# Designing a minibinder for histidinol phosphate phosphatase

The target is histidinol phosphate phosphatase from Alphaproteobacteria.

Target sequence: MRKPDLDAMAFDDLWLLHEEVTRILSEKITTEKLELEKRLAQLAPAGRSEPRARRPYRKAPPKYFNPVEPSETWSGRGRQPRWLVAALQSGHKIEEFQIGAGDKEAEGSA

Starting binder sequence: MSEDREEIKELIELAERIVRKLIEYMEESPDSPYARRLVRRIFRWTQIFREEWIFIELMRLRAKMS

Co-folded model of the target and the binder:
């Protein structure tokens, strides 16, 4: 499955495969980052500012994104970001911002 | 040195091959509704991995879409 014939795969299958590979990469890179931070802490005694590793940011994949600024995402947990609050006040529906839910809505547009 | 670094390299290469196939699909159908989703997906990918080659390929694809 992971190393199939890419030339024979449909677009949707390629998309799903890329999403899976990206997820695995994110997990492995996060593990490496934590290991490096541990080694850095051993080199720098107490009193040094540490990175913001105390926040469990990497566990909740995003469920929503801002179409105006796609780098702005929201996991669906906690406080709603300002971009989402403003969009809802403008009459938009939260479903419009779901990651992956809009795959089929673009079929009639350029 | 860990085995995880080799696995990460192999996974990056696989992801690159997939992205190239997706770009080829879009070049054949530049008016496709998939184009906006692809650009959005690749843009997210470059933010996560900060890989300049992907950003450059995305810019070249967008130039062909005009």
């Amino acid at each position: 499955m992971r190393k199939p014939d890419l030339d024979a795969m449909a677009f949707d299958d390629l998309w799903l495969l890329h999403e899976e590979v990206t997820r695995i990469l994110s997990e492995k890179i996060t593990t490496e980052k934590l290991e490096l931070e541990k080694r850095l802490a051993q080199l720098a005694p107490a009193g040094r500012s540490e990175p913001r590793a105390r926040r469990p940011y990497r566990k909740a994949p995003p469920k929503y994104f801002n179409p105006v600024e796609p780098s702005e995402t929201w996991s669906g947990r906690g406080r709603q970001p300002r971009w989402l609050v403003a969009a809802l006040q403008s009459g938009h529906k939260i479903e419009e911002f779901q990651i992956g839910a809009g795959d089929k809505e673009a079929e009639g547009s350029a | 040195m860990s085995e995880d670094r080799e696995e990460i390299k192999e996974l990056i290469e696989l992801a690159e091959r997939i992205v190239r196939k997706l770009i080829e699909y879009m070049e054949e159908s530049p008016d496709s509704p998939y184009a906006r989703r692809l650009v959005r997906r690749i843009f997210r990918w470059t933010q996560i991995f900060r890989e300049e080659w992907i950003f450059i390929e995305l810019m070249r694809l967008r130039a062909k879409m005009s």

All structures and binding outcomes here are computed predictions, not measurements.

## Design 1: Leu11Pro, Leu14Met, Arg40Phe

Q: What happens to affinity when Leu11Pro, Leu14Met and Arg40Phe enter the starting binder, our first reference?

A: Predicted affinity falls. In the reference, Leu11 in the binder's first helix rests against target Val21, Leu25 and Lys28, and binder Leu14 also meets target Val21. Binder Arg40 has no stable partner. The variant cannot be placed reliably, so its contacts are unknown. Proline disrupts helices, making Leu11Pro a plausible but unproven cause.

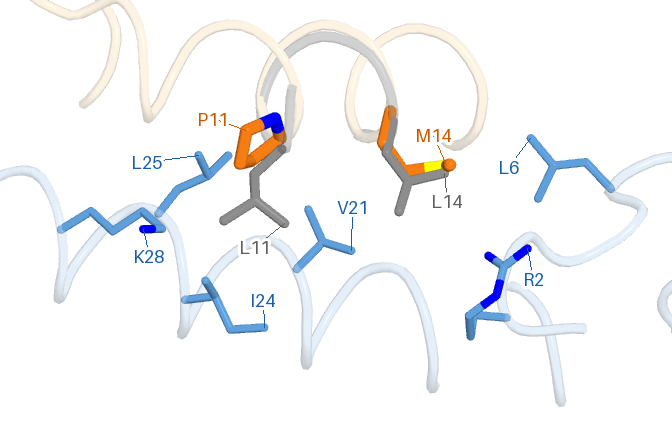
Leu11Pro and Leu14Met near target Val21, Leu25 and Lys28, with old side chains gray, new ones orange and target residues blue. The close-ups each come from a single predicted structure, whose polar contacts are dashed; only those that persist from model to model count as bonds in the text.

## Design 2: Ala15Gln, Pro33Phe

Q: Would a binder built with Ala15Gln and Pro33Phe beat the reference?

A: Probably not; they are predicted to be even. Binder Ala15 only grazes target His18 and Val21, whereas the longer glutamine lies against both, reaches target Leu25 and hydrogen-bonds to target Thr22. Binder position 33 stays out of contact. The binder also shifts, and its Leu14, Val19 and Tyr34 lose contacts, which may offset the gains.

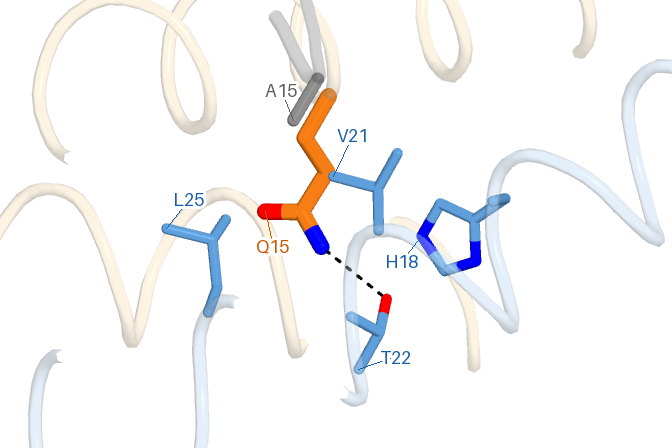
Ala15Gln beside target His18, Val21, Thr22 and Leu25, with the old binder laid onto the new pose.

## Design 3: Arg36Glu, Arg40Gln, Phe43Tyr, Gln47Ala

Q: What consequence do Arg36Glu, Arg40Gln, Phe43Tyr and Gln47Ala have for binding?

A: Essentially none is predicted. All four sit in the binder's second helix, and none holds the target before or after, beyond Arg36 brushing target Ser109. A salt bridge appears elsewhere, between binder Glu52 and target Lys33, without evident benefit. The starting design remains the reference.

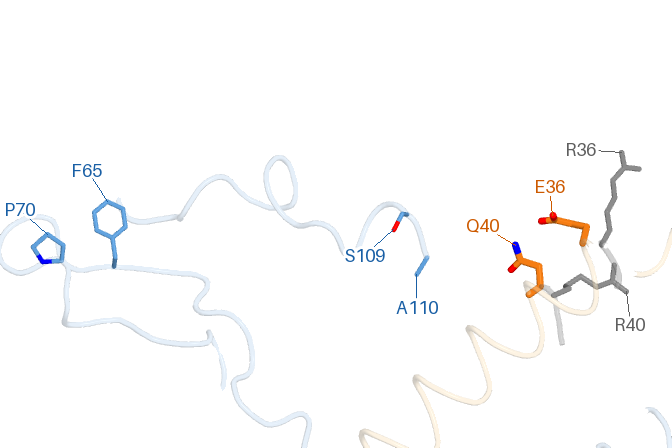
Arg40Gln and Arg36Glu, shown with target Phe65, Pro70, Ser109 and Ala110.

## Design 4: Arg37Glu, Arg40Trp

Q: Are Arg37Glu and Arg40Trp worth making?

A: Not for binding; little change is expected. Binder Arg37 lies against target Trp15, a common pairing of arginine with an aromatic ring, while binder Arg40 is free. Glutamate reverses the charge at position 37, but the variant's placement is too uncertain to show what follows, so the tie deserves caution.

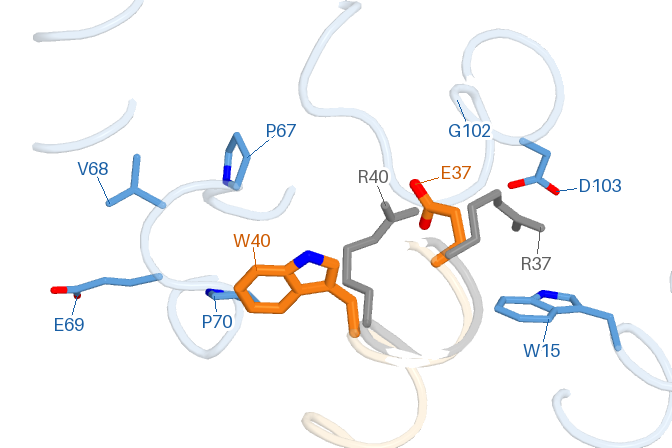
Arg40Trp and Arg37Glu with target Trp15, Glu69 and Pro70, the variant laid onto the earlier pose.

## Design 5: Leu11Arg, Leu38Val

Q: Is complex formation favored or disfavored by Leu11Arg and Leu38Val?

A: Disfavored, according to the prediction, and no dependable binding arrangement emerges. Arginine brings a positive charge to a site bordered by target Val21, Leu25 and the positive Lys28. Valine shortens a binder side chain that leans on target Trp15. Either could plausibly loosen the hydrophobic fit.

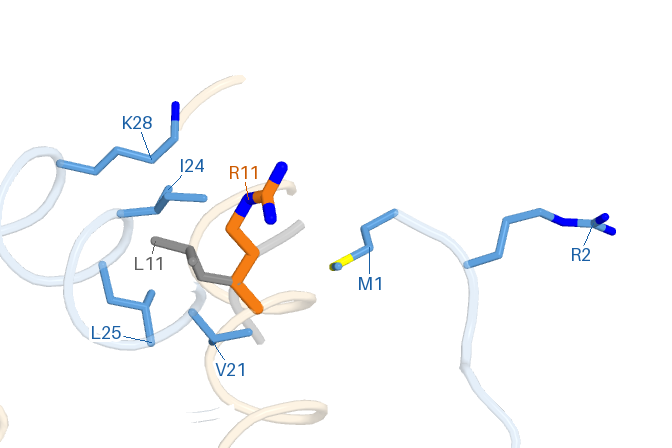
Leu11Arg near target Val21, Ile24, Leu25 and Lys28.

## Design 6: Leu14His, Pro33Gly, Arg41Leu

Q: After Leu14His, Pro33Gly and Arg41Leu, how well does the binder bind?

A: Probably less well than before. In the reference, Leu14 touches target Val21, Pro33 has no partner, and Arg41 spans target Trp15 and Glu19. Leucine cannot complement that glutamate's charge, and glycine may loosen the binder's second helix. With no trustworthy model of the complex, both explanations are guesses.

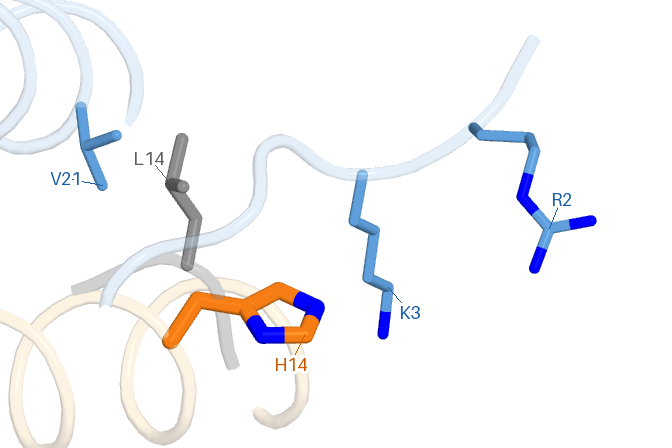
Leu14His with target Arg2, Lys3 and Val21.

## Design 7: Leu14Val, Leu22Tyr, Ser32Glu, Arg41Gln

Q: What happens to affinity with Leu14Val, Leu22Tyr, Ser32Glu and Arg41Gln?

A: It is predicted to fall, and the binder's position is again unresolved. Binder Leu22 nestles against target Phe11 and Leu14, where a bulkier tyrosine may fit poorly. The binder also loses Arg41's charge and shortens its side chain beside target Val21. Its loop residue Ser32 has no contact to lose. No single mutation can be blamed.

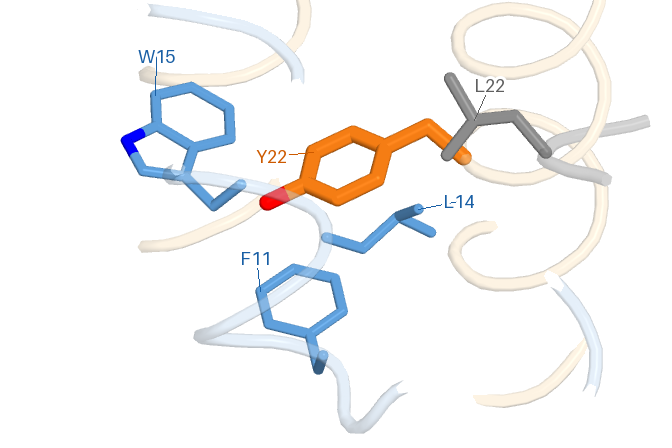
Leu22Tyr beside target Phe11, Leu14 and Trp15.

## Design 8: Asp4Leu, Arg5Glu, Ser32Tyr, Tyr34Pro

Q: Would a variant carrying Asp4Leu, Arg5Glu, Ser32Tyr and Tyr34Pro outdo the reference?

A: Probably not; the prediction puts them level. Asp4Leu removes a negative charge near target Glu32 and adds packing against that residue and target Lys28. However, Arg5Glu places a new negative charge near the same glutamate. Tyr34Pro gives up contact with target Phe11, and binder position 32 stays unengaged. The binder shifts, and gains and losses seem to cancel.

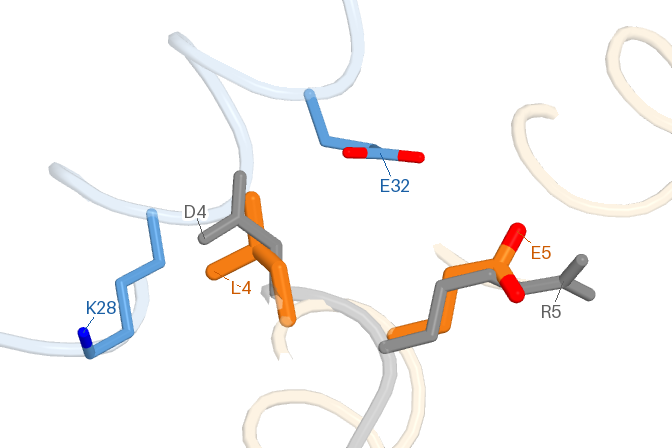
Asp4Leu and Arg5Glu near target Lys28 and Glu32.

## Design 9: Ala15His, Phe55Arg

Q: What do Ala15His and Phe55Arg do to binding?

A: Predicted binding becomes stronger. Where alanine hardly reaches, binder His15 presses against target His18 and hydrogen-bonds to it. Binder position 55 goes from no contact to a seemingly unhelpful positive charge near target Lys33. The binder resettles, bringing its Leu22 onto target His18 and its Ile42 onto target Trp15.

Histidine is the likelier contributor, though it is not tested alone. Glutamine here brought no net gain in design 2, so simply filling the space may not suffice. This design becomes the reference.

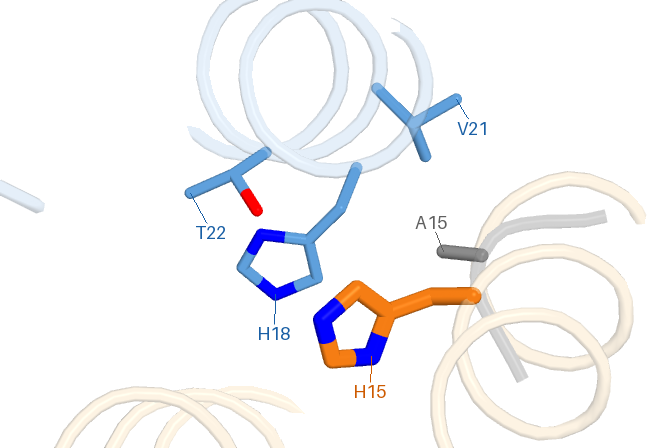
Ala15His beside target His18, Val21 and Thr22, with the old binder laid onto the new pose.

## Design 10: Val19Leu, Leu38Met, Arg41Ile, Arg60Lys

Q: Is it worth introducing Val19Leu, Leu38Met, Arg41Ile and Arg60Lys?

A: Probably not; binding is predicted to fall. Arg41Ile gives up packing on target Trp15 and a salt bridge to target Glu19, touching target Glu96 instead. Val19Leu loses a faint contact with target His18. Binder Met38 adds target Phe11 to its contact with Trp15, and binder Lys60 preserves the salt bridge to target Glu32. Elsewhere, binder Leu22 leaves target Trp15 and His18, so a weakened grip on this aromatic patch may explain the decline.

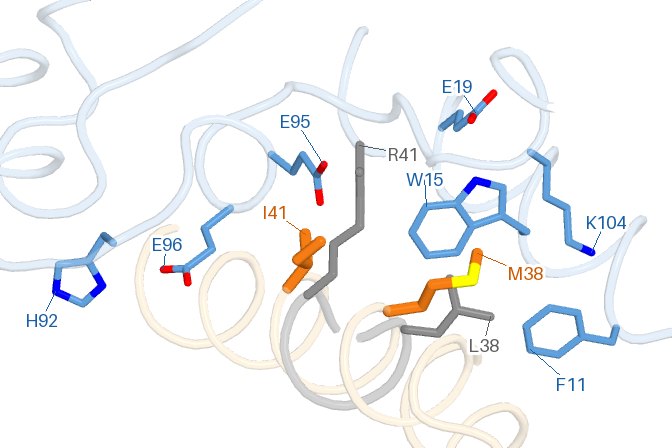
Arg41Ile and Leu38Met with target Phe11, Trp15, Glu19 and Glu96.

## Design 11: Glu7Tyr, Leu11Ile, Lys21Leu, Arg44Ala

Q: Do Glu7Tyr, Leu11Ile, Lys21Leu and Arg44Ala favor or disfavor the complex?

A: They are predicted to disfavor it. Two salt bridges disappear: binder Glu7 to target Lys28, and binder Lys21 to target Asp7. Tyrosine still touches target Lys28, and the new leucine meets target Leu6 and Leu14, but neither offers a charge. Binder Ile11 keeps target Leu25 while losing Lys28, and Arg44Ala removes only a glancing contact. The binder shifts too. Weaker engagement of target Lys28 is one possible cause.

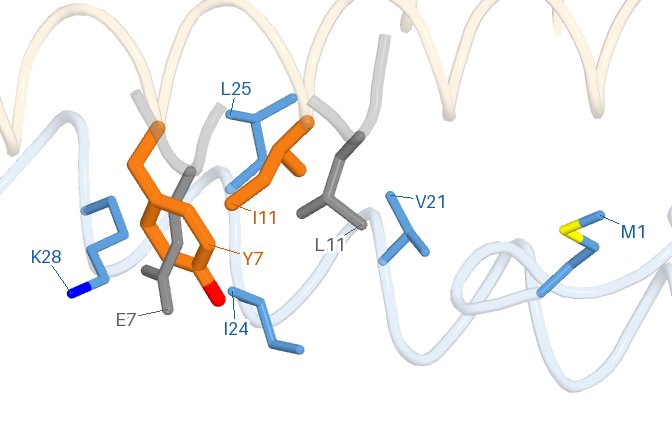
Leu11Ile and Glu7Tyr near target Val21, Leu25 and Lys28.

## Design 12: Ile8Lys, Glu10Ile

Q: How well does the binder bind after Ile8Lys and Glu10Ile?

A: Probably less well, and it has no reliable placement. Binder Ile8 fits against target Lys28, Ile29 and Glu32, while binder Glu10 merely skims target Met1. Lysine at position 8 could in principle pair with the glutamate, but it puts charge beside a hydrophobic residue and another lysine, making it the likelier suspect.

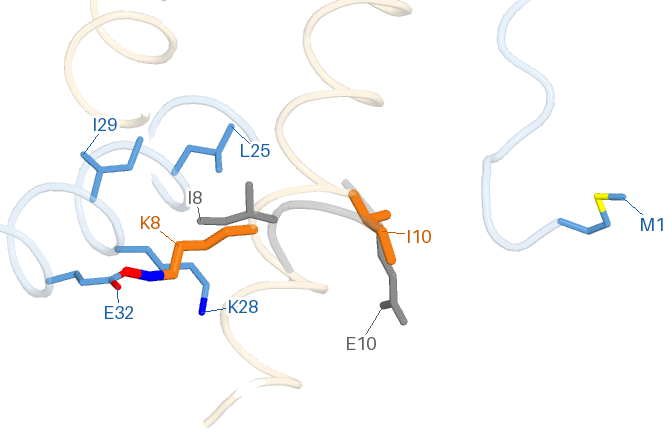
Ile8Lys and Glu10Ile with target Met1, Lys28, Ile29 and Glu32.

## Design 13: Ile12Met, Ile42Leu, Glu52Gln, Ile56Leu

Q: How does affinity respond to Ile12Met, Ile42Leu, Glu52Gln and Ile56Leu?

A: Predicted affinity rises. Binder Met12 keeps target Leu25, and binder Leu42 keeps target Trp15 and His18. Binder Gln52 stays on target Ile29 but forfeits a salt bridge to Lys33. Binder Leu56 retains target Ile29, Glu32 and Lys33 while losing Leu36. Elsewhere, binder Met59 gains target Lys33, and binder Arg41 loses target Trp15 and Glu19.

These contacts do not explain the gain. Leucine and methionine suit helices better than isoleucine does, which might help. All four mutations carry forward into the new reference.

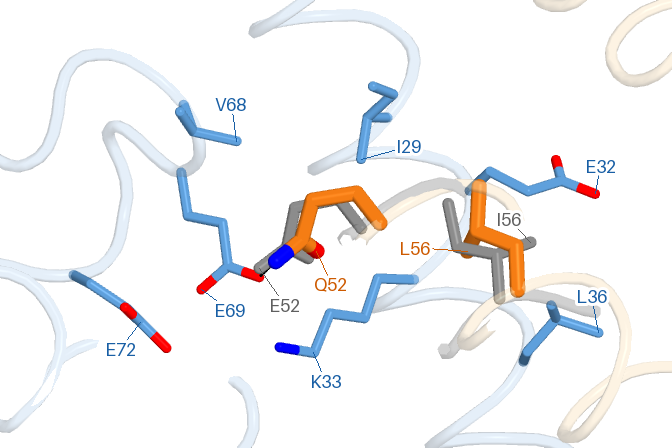
Ile56Leu and Glu52Gln beside target Ile29, Glu32, Lys33 and Leu36.

## Design 14: Leu14Gln, Tyr25His, Leu42Phe, Arg55Tyr

Q: If built, would the Leu14Gln, Tyr25His, Leu42Phe and Arg55Tyr variant surpass the reference?

A: Probably not; a tie is predicted. Tyr25His keeps target Phe11 but loses target Leu14 and a hydrogen bond to the backbone of target Met9. Arg55Tyr replaces a like-charge encounter with packing against target Lys33, perhaps compensating. Binder Phe42 retains target Trp15 and His18, and Leu14Gln loosens a contact with target Pro4, so leucine appears dispensable at binder position 14.

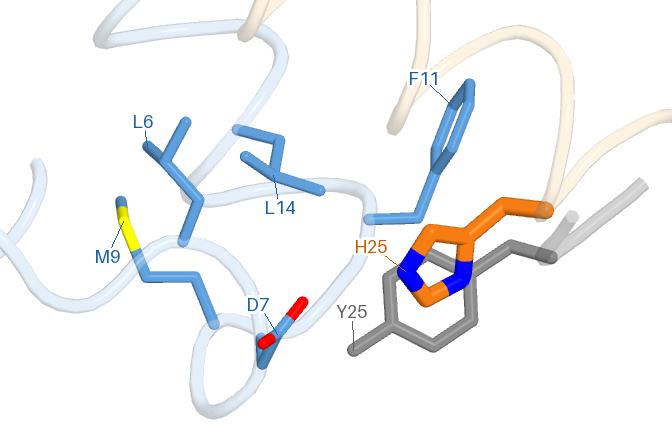
Tyr25His near target Met9, Phe11 and Leu14.

## Design 15: Lys21Gln, Ile54Arg, Ser66Gln

Q: What is the consequence of Lys21Gln, Ile54Arg and Ser66Gln for binding?

A: Binding is predicted to strengthen. Binder Gln21 still lies against target Asp7 and Leu14, although the salt bridge is gone, which suggests that bridge is not essential. Binder position 54 remains out of contact, and the terminal Gln66 touches target Leu43 as serine did. The binder moves, but no new contact accounts for the improvement. This design is now the reference.

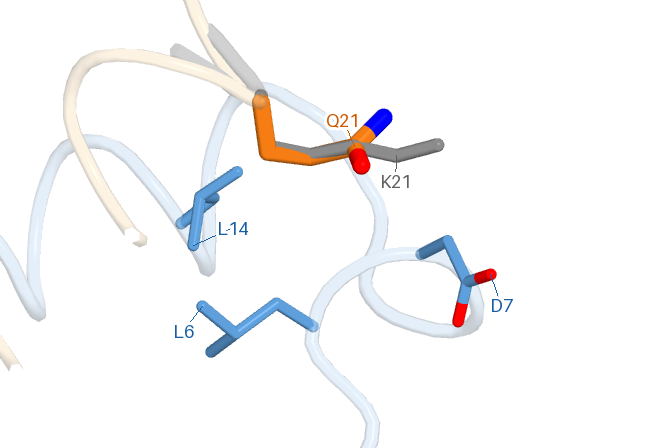
Lys21Gln beside target Leu6, Asp7 and Leu14, with the old binder laid onto the new pose.

## Design 16: Met26Leu, Ala63Ile

Q: Are Met26Leu and Ala63Ile worth trying?

A: Probably, yes; a gain in binding is predicted. Met26Leu preserves contact with target Phe11. Near the end of the binder's second helix, Ala63 reaches only target Leu40, whereas isoleucine meets target Leu36, Arg39, Leu40 and Leu43. Binder Leu56 also regains target Leu36. Fuller coverage of this leucine-rich surface is the likely reason, though the mutations are not separated. Both are kept.

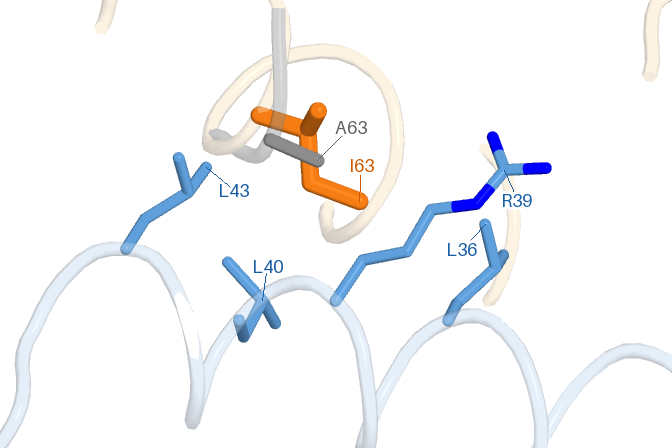
Ala63Ile against target Leu36, Arg39, Leu40 and Leu43, with the old binder laid onto the new pose.

## The resulting binder

Design 16 is the best overall, combining the mutations of designs 9, 13, 15 and 16. Its interface is modelled with confidence, and its predicted binding is far better than the starting design's.

Final sequence: MSEDREEIKELMELHERIVRQLIEYLEESPDSPYARRLVRRLFRWTQIFREQWRRLELMRLRIKMQ

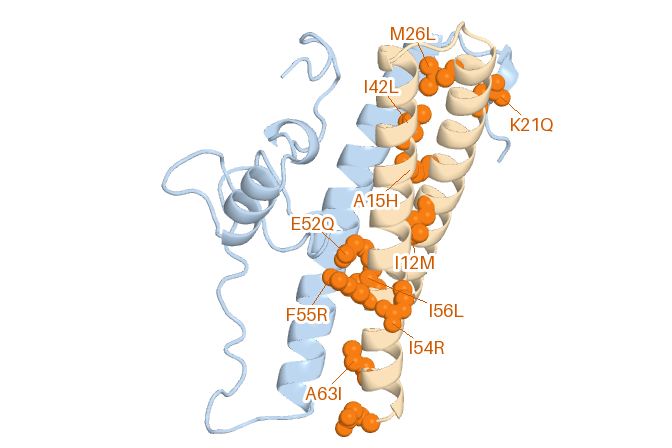
The whole final complex, with the target pale blue, the binder pale orange and side chains that differ from the start as orange spheres.

## What this target wants from a binder

The predictions favor hydrophobic coverage along the target's helical surface. At one end, binder Ile18, Leu22, Tyr25, Leu26, Leu38 and Leu42 cover target Leu6, Phe11, Leu14 and Trp15. In the middle, binder Ile8, Leu11, Met12 and Phe49 cover target Leu25 and Ile29, with Trp45 on target His18 and Thr22. At the far end, binder Leu56, Met59 and Ile63 cover the stretch around target Leu36, Leu40 and Leu43.

The favored polar partners are binder His15 for target His18, Glu7 for target Lys28, Arg41 for target Glu19, and a positive side chain at position 60 for target Glu32. Neutral glutamine serves at binder positions 21 and 52, so salt bridges there appear optional.

The predictions argue against charge at binder position 8 and against replacing Leu11, Leu22, Leu38 or Arg41, and they show no benefit from reworking the off-interface positions 40, 43 and 47. Because every design changes several residues, each of these preferences remains an inference.